# A nanobody against a bacterial DUF5615 domain-containing protein

The binder covers a patch of this bacterial DUF5615 domain-containing protein where helices meet strands, and where charged side chains surround a few aromatic and aliphatic ones. All structures and outcomes here are computed, with no experiment behind them.

Target: MTVLLDENIPRKLKWRLIERGIEVVTVPEREWAGVKNGELLRRAEDEFDVLLTMDQGIEHQRNIASQALGIVIVVAPNNEYETLLPLVPEMEVALRQVKTGTVVFVVA

Starting nanobody: QVQLQESGGGLVQAGGSLRLSCAVSGITVSDAYFYWYRQAPGKQRELVAIILSSGRTFYADSAKGRFTISRDNTKNTVYLQMDNLKPEDTAVYYCNADRRIAEYWGQGTQVTVSS

In silico complex, binder last:
């Protein structure tokens, strides 16, 4: 399983997820920074199993192509590393459980 | 200490092939993510390819179908096989490693593709 980490999640979280056995590539590493949600989903489903994001608008961008991709949406007061770090265990559970074409929420 | 040393660059005719090597010391190639980047004169450095610790690979659009990133765990070396080379592939190619909180870079190797 390989996860695409959206640019609104701090890069530091990448290695916290990798320590738990989840492979992660970030949007900026792929040189996809600034790509709009529809295009991001189209690119992601070709190469990744799951998108991890804080952009709740992603849920409304789904189409037939995005059904090849699982989506985990994190809902938190802000995107600071210290705010998101306690959620890493719940992110791991969601990432391992999410199914293609579905959305799972992780709420602080 | 982690060191990355690129080799295998040189001058090649368009349509030709080269294999770049990145010799790695100080870490095991299967314990990090490895990247090839390139930078042509006057341009920003750009991604070419990624190999994850699992061995899974990703490519920039300009490289897909022509370039292959790979590794040899027994030689602790990462490779970039470049086929069907074009003049626009002319650049300095860099090996890069990302491991935990640390990022490591090689010195680069020049690839020049003549028309």
């Amino acid at each position: 399983m390989t996860v695409l980490l959206d640019e609104n999640i701090p890069r530091k979280l990448k290695w916290r997820l990798i320590e738990r056995g989840i492979e992660v590539v970030t949007v900026p590493e792929r040189e996809w920074a600034g790509v709009k949600n529809g295009e991001l989903l189209r690119r992601a489903e070709d190469e990744f199993d799951v998108l991890l994001t804080m952009d709740q608008g992603i849920e409304h961008q789904r189409n037939i192509a995005s059904q090849a991709l699982g989506i985990v949406i994190v809902v938190a007061p802000n995107n600071e590393y210290e705010t998101l770090l306690p959620l890493v265990p719940e992110m791991e559970v969601a990432l391992r459980q999410v199914k293609t074409g579905t959305v799972v929420f992780v709420v602080a | 200490q982690v060191q990355l040393q690129e080799s295998g660059g040189g001058l090649v005719q368009a349509g030709g092939s080269l294999r770049l090597s990145c010799a790695v010391s100080g870490i095991t190639v299967s314990d990090a993510y490895f990247y090839w980047y390139r930078q042509a004169p006057g341009k920003q450095r750009e991604l070419v390819a990624i190999i994850l610790s699992s061995g899974r690979t990703f490519y920039a659009d300009s490289a897909k179908g022509r370039f292959t990133i790979s590794r040899d765990n027994t030689k602790n070396t990462v490779y970039l096989q470049m086929d069907n080379l074009k003049p626009e592939d002319t650049a300095v190619y860099y090996c890069n490693a990302d491991r935990r909180i640390a990022e490591y870079w090689g010195q680069g190797t020049q690839v020049t593709v003549s028309s």

Numbering is sequential along each chain, without an antibody scheme. The target offers R11, K14, W15, I18, E19, E29, R30 and E47 on helices, and T2, E23, V24 and V25 on strands. Each trial mutates the baseline, the best binder so far, and is compared with it.

## Y33I, D98W, R100M

How do these mutations affect the thermodynamic favourability of binding?

Result: It is predicted to drop sharply, with no reliable pose. Y33 in CDR1 lies against target K14 and I18 and hydrogen-bonds to the V24 backbone. In CDR3, D98 salt-bridges to target R11 and K14, and R100's backbone bonds to W15. The replacements remove hydroxyl and charges together, so none can be blamed alone.

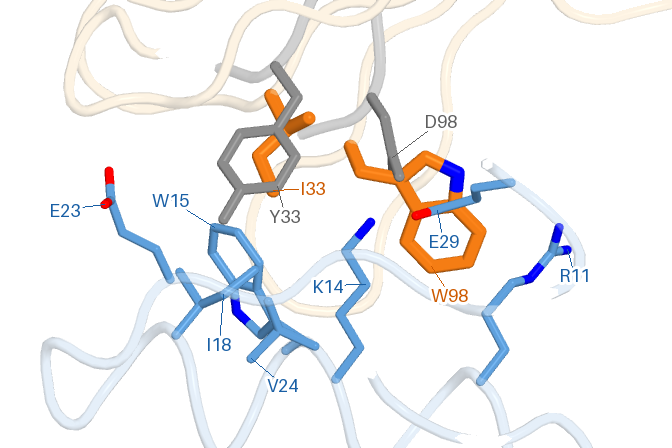
Y33I and D98W near target K14, W15 and I18, with old side chains gray, new ones orange and target residues blue. Dashes in these pictures mark polar contacts in a single prediction; the text goes by what most predictions agree on, which may be fewer bonds.

## Y33V, I50M, L52F

What effect do these mutations have on affinity?

Result: Predicted affinity falls steeply, and no convincing complex forms. Valine lacks Y33's reach and hydroxyl. In CDR2, I50 only grazes the target, while L52 rests on target E23 and V25, where phenylalanine may be too bulky.

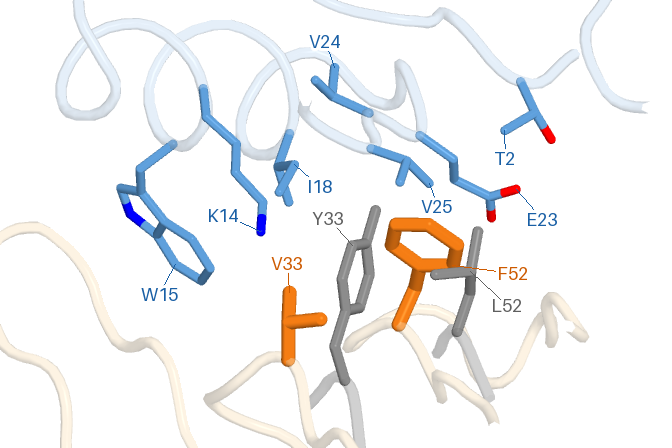
Y33V and L52F beside target K14, I18, E23 and V25.

## S54G, R56H, F58R

Do these CDR2 mutations reduce affinity?

Result: Yes, predicted affinity drops greatly, and the pose becomes uncertain. S54 hydrogen-bonds to target E23, R56 bonds to T2 and the E47 backbone, and F58 covers V25, E47 and F48. Losing a hydroxyl, shortening a donor and charging a hydrophobic contact could each contribute.

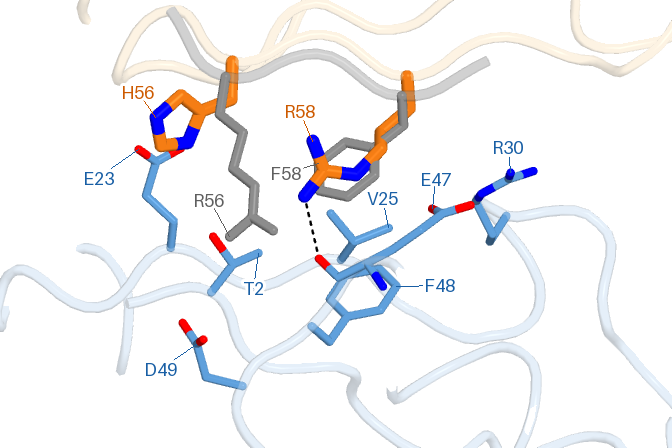
F58R and R56H among target T2, V25, E47 and F48.

## S54T, D98K, R100Y

Weaker or stronger: the binder with these mutations?

Result: Much weaker in prediction, without a dependable pose. Lysine replaces the acid facing target R11 and K14, so repulsion is plausible, though the changes beside target E23 and W15 may also matter.

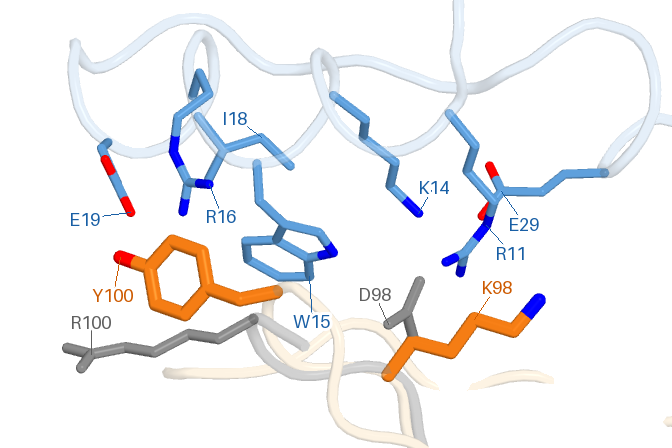
D98K and R100Y, laid onto the earlier design's pose, near target R11, K14, W15 and E19.

## F58V

What happens to binding when the binder carries F58V?

Result: Predicted binding deteriorates badly, and this mutation alone leaves the pose unresolved. Valine is hydrophobic too, but probably too small to span target V25, E47 and F48 as the ring does.

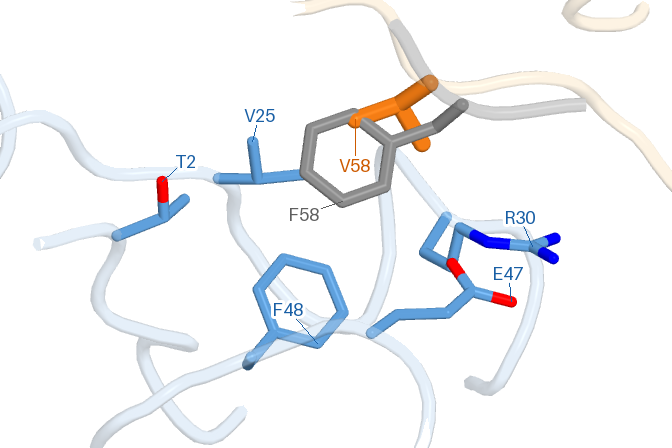
F58V facing target V25, E47 and F48.

## L52I

Does L52I improve complementarity at the interface?

Result: Yes, modelled binding improves, and L52I enters the baseline. Isoleucine keeps contact with target E23 but loses V25. Meanwhile, binder Y33 settles against target V24 and binder S54 against E23, so the benefit may come from how the neighbours sit.

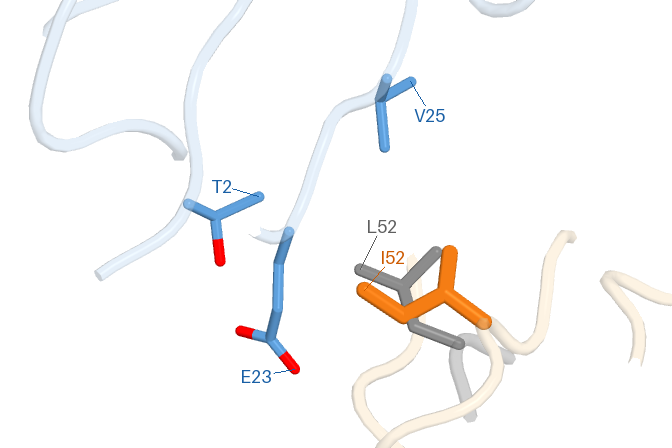
L52I beside target E23 and V25.

## S54R

How does S54R affect the favourability of binding?

Result: It is predicted to stay about level, and serine is kept. Arginine gives up the hydrogen bond to target E23 and instead leans on G21 and E23, without a salt bridge. The added contact may offset the lost bond.

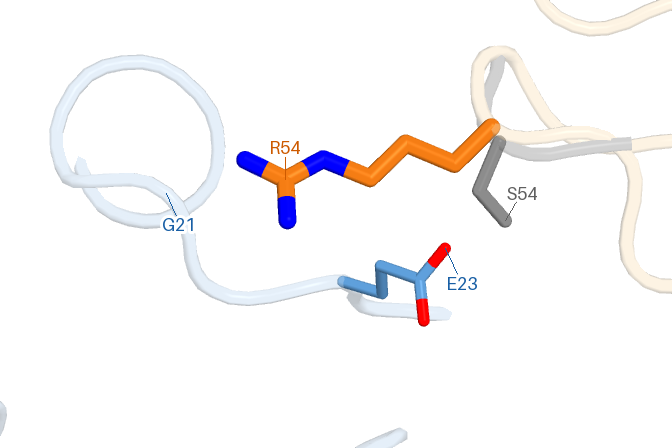
S54R near target G21 and E23.

## I52L, S53L, T57K

What effect do these CDR2 mutations have on affinity?

Result: Predicted affinity increases, and all three are carried forward. The restored L52 regains target V25. Where S53 made no steady contact, L53 meets target W15 and bonds through its backbone to E23. Position 57 stays off the interface. Binder S54 trades packing for a backbone bond to target E23, F58 gains T2, and Y33 loses W15. Leucine against the tryptophan ring is a plausible source of the gain, but is not tested alone.

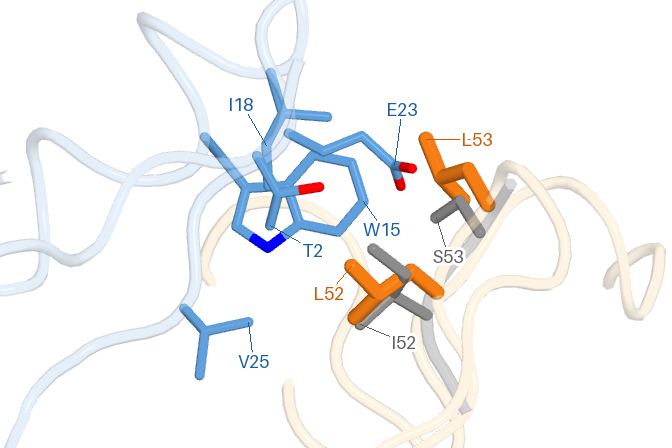
I52L and S53L beside target W15, E23 and V25.

## A32R, Y33F, F58P

Do these mutations reduce affinity?

Result: Yes, predicted affinity collapses, and no trustworthy pose emerges. A32 only brushes target W15, but phenylalanine cannot make Y33's bond to the V24 backbone. Proline removes the F58 ring and may distort its strand, which could be enough given F58V.

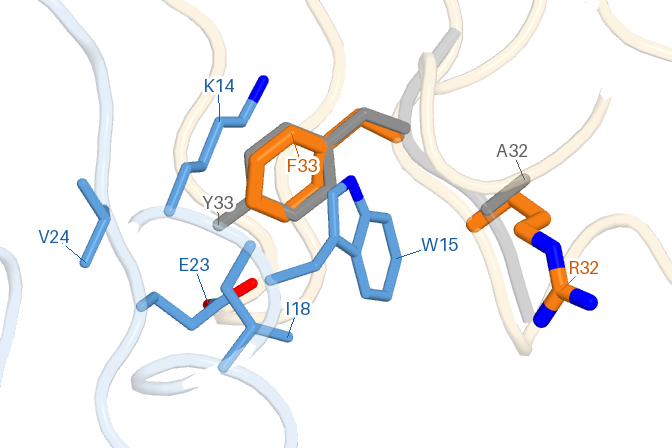
Y33F and A32R, laid onto the earlier design's pose, near target K14, W15 and V24.

## L53Y, D98E

Weaker or stronger: the binder with this pair?

Result: Far weaker, by prediction. Y53 keeps leucine's contacts and adds target I18, while E98 retains the salt bridges to target R11 and K14 and the contacts with W15. The contacts do not explain the drop.

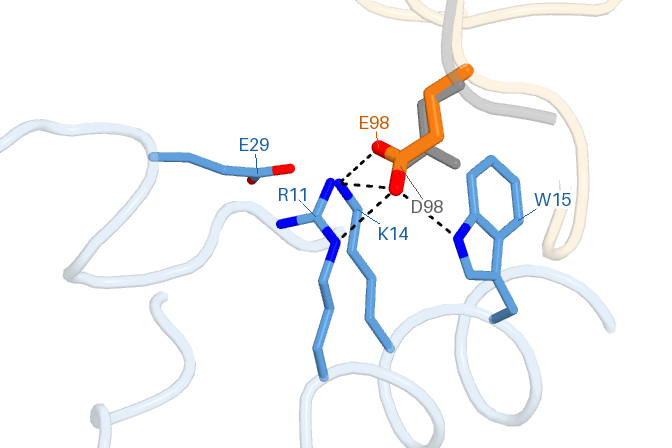
D98E among target R11, K14, W15 and E29.

## Y35F, D98N

What happens to binding with these mutations?

Result: Predicted binding deteriorates. In CDR1, F35 still lies against target E29 but lacks tyrosine's hydrogen bonds to K14 and E29. N98 bonds to target K14 and W15 but forfeits the salt bridges. Either loss could matter.

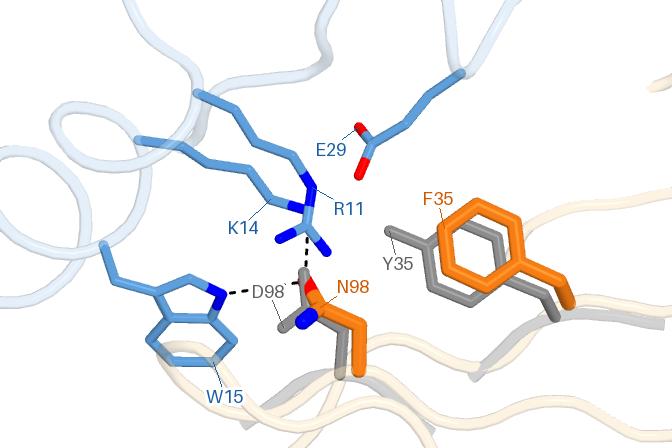
D98N and Y35F near target R11, K14 and E29.

## D98Q

Does D98Q improve complementarity at the interface?

Result: No, modelled binding worsens. Glutamine hydrogen-bonds to target R11, K14 and E29, and avoids aspartate's like-charge approach to E29. However, the salt bridges go, and both this position and binder L53 lose contact with target W15. In this baseline, those losses apparently dominate.

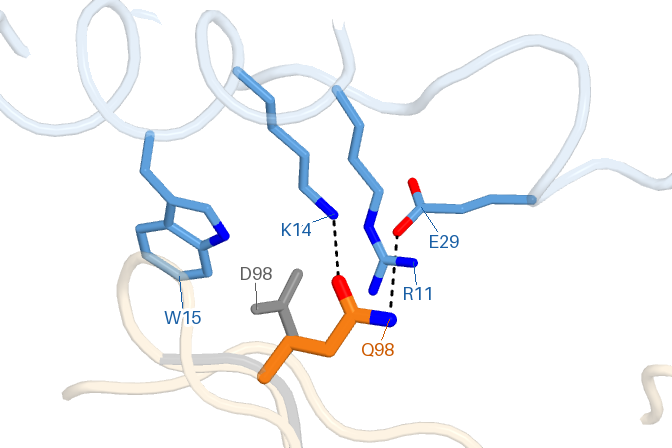
D98Q among target R11, K14, W15 and E29.

## R100I

How does R100I affect the favourability of binding?

Result: It is predicted to go down. In this baseline, R100 salt-bridges to target E19. Isoleucine rests on target W15 instead, which binder Y33 gains and D98 no longer lies against. The hydrophobic contact seems not to repay the lost ion pair.

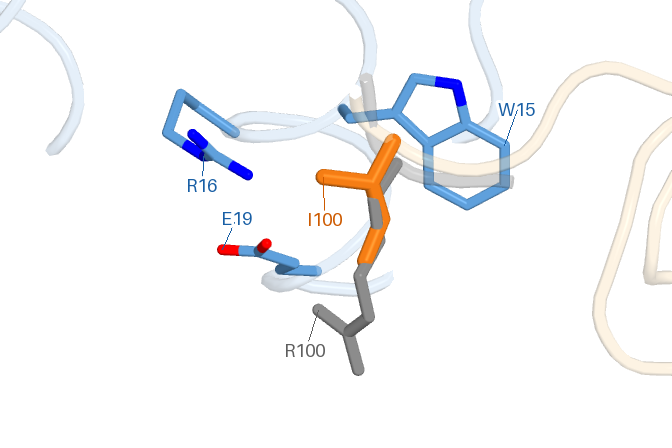
R100I near target W15, R16 and E19.

## L53S, D98E

What effect does this pair have on affinity?

Result: Predicted affinity decreases sharply. S53 loses target W15 and the backbone bond to E23. E98 keeps the salt bridges but drops the hydrogen bond to W15. Both trials with D98E fare badly, yet both also replace L53, so the cause stays open.

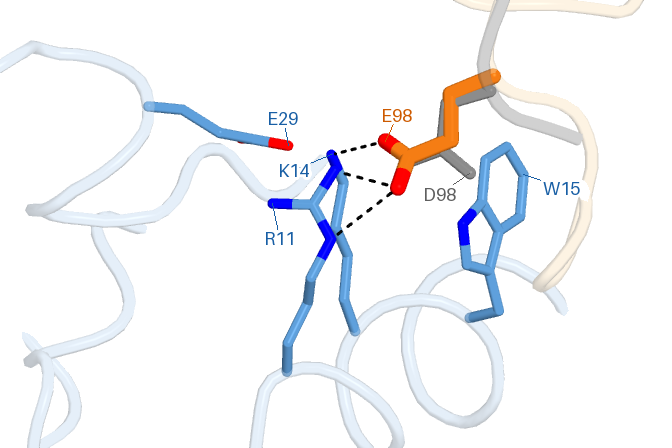
D98E facing target R11, K14, W15 and E29.

## D31M

Does D31M reduce affinity?

Result: No, predicted affinity is about steady, and the baseline stands. Either side chain at this CDR1 position only skims target W15, which probably explains the indifference.

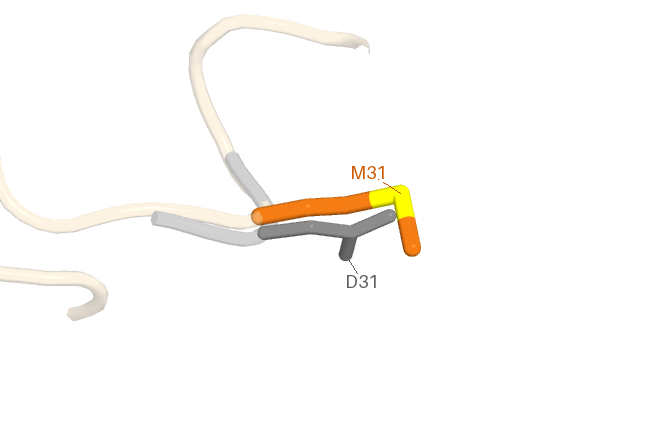
D31M, with no target residue close enough to be drawn.

## D98Q, R99D

Weaker or stronger: the binder with these CDR3 mutations?

Result: Stronger in prediction, and both are kept. Q98 exchanges the salt bridges for hydrogen bonding to target K14 and W15, and binder Y33 regains W15. Since D98Q alone worsens the same baseline, R99D makes the difference in this pairing, although position 99 hardly reaches the target before or after. It may reshape the loop or restore negative charge near target R11 and K14; its contacts do not settle this.

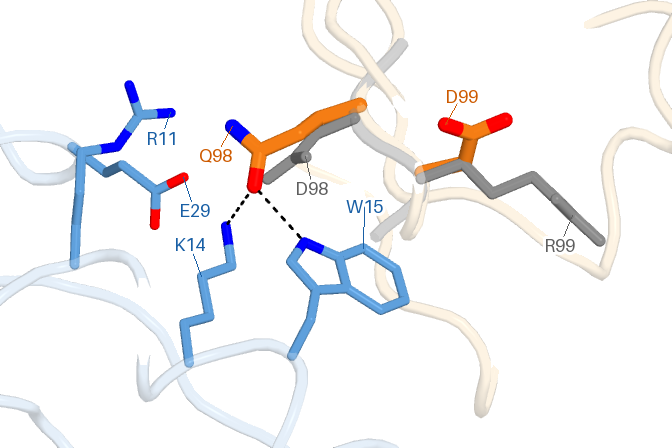
D98Q and R99D near target R11, K14, W15 and E29.

## The resulting design

This last baseline is the overall best, with a confidently modelled interface and predicted binding far better than the start. It carries S53L, T57K, D98Q and R99D.

Final nanobody: QVQLQESGGGLVQAGGSLRLSCAVSGITVSDAYFYWYRQAPGKQRELVAIILLSGRKFYADSAKGRFTISRDNTKNTVYLQMDNLKPEDTAVYYCNAQDRIAEYWGQGTQVTVSS

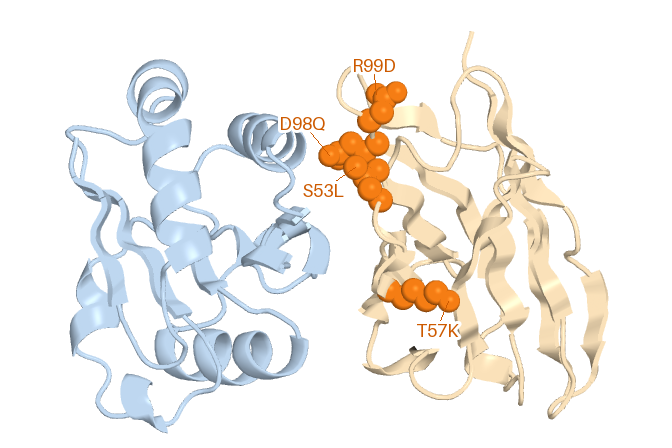
The final complex, with the target pale blue, the binder pale orange and side chains that differ from the start as orange spheres.

## What does this target want from a binder?

The predictions favor a large aromatic at binder position 58, over target V25 and F48, and arginine at 100, reaching target E19. They favor aliphatic residues in CDR2: leucine or isoleucine at 52, and probably leucine at 53 against target W15. Tyrosines at 33 and 35 supply packing and hydrogen bonds around target K14, V24 and E29, although neither is mutated alone.

Facing target R11 and K14, the predictions favor aspartate at 98, or glutamine when aspartate accompanies it at 99. Positions 31 and 54 tolerate the single substitutions tried. They disfavor shrinking F58, replacing R100 with isoleucine and neutralising D98 alone. Lysine, tryptophan or glutamate at 98 also warrants caution, though each appears only alongside other mutations.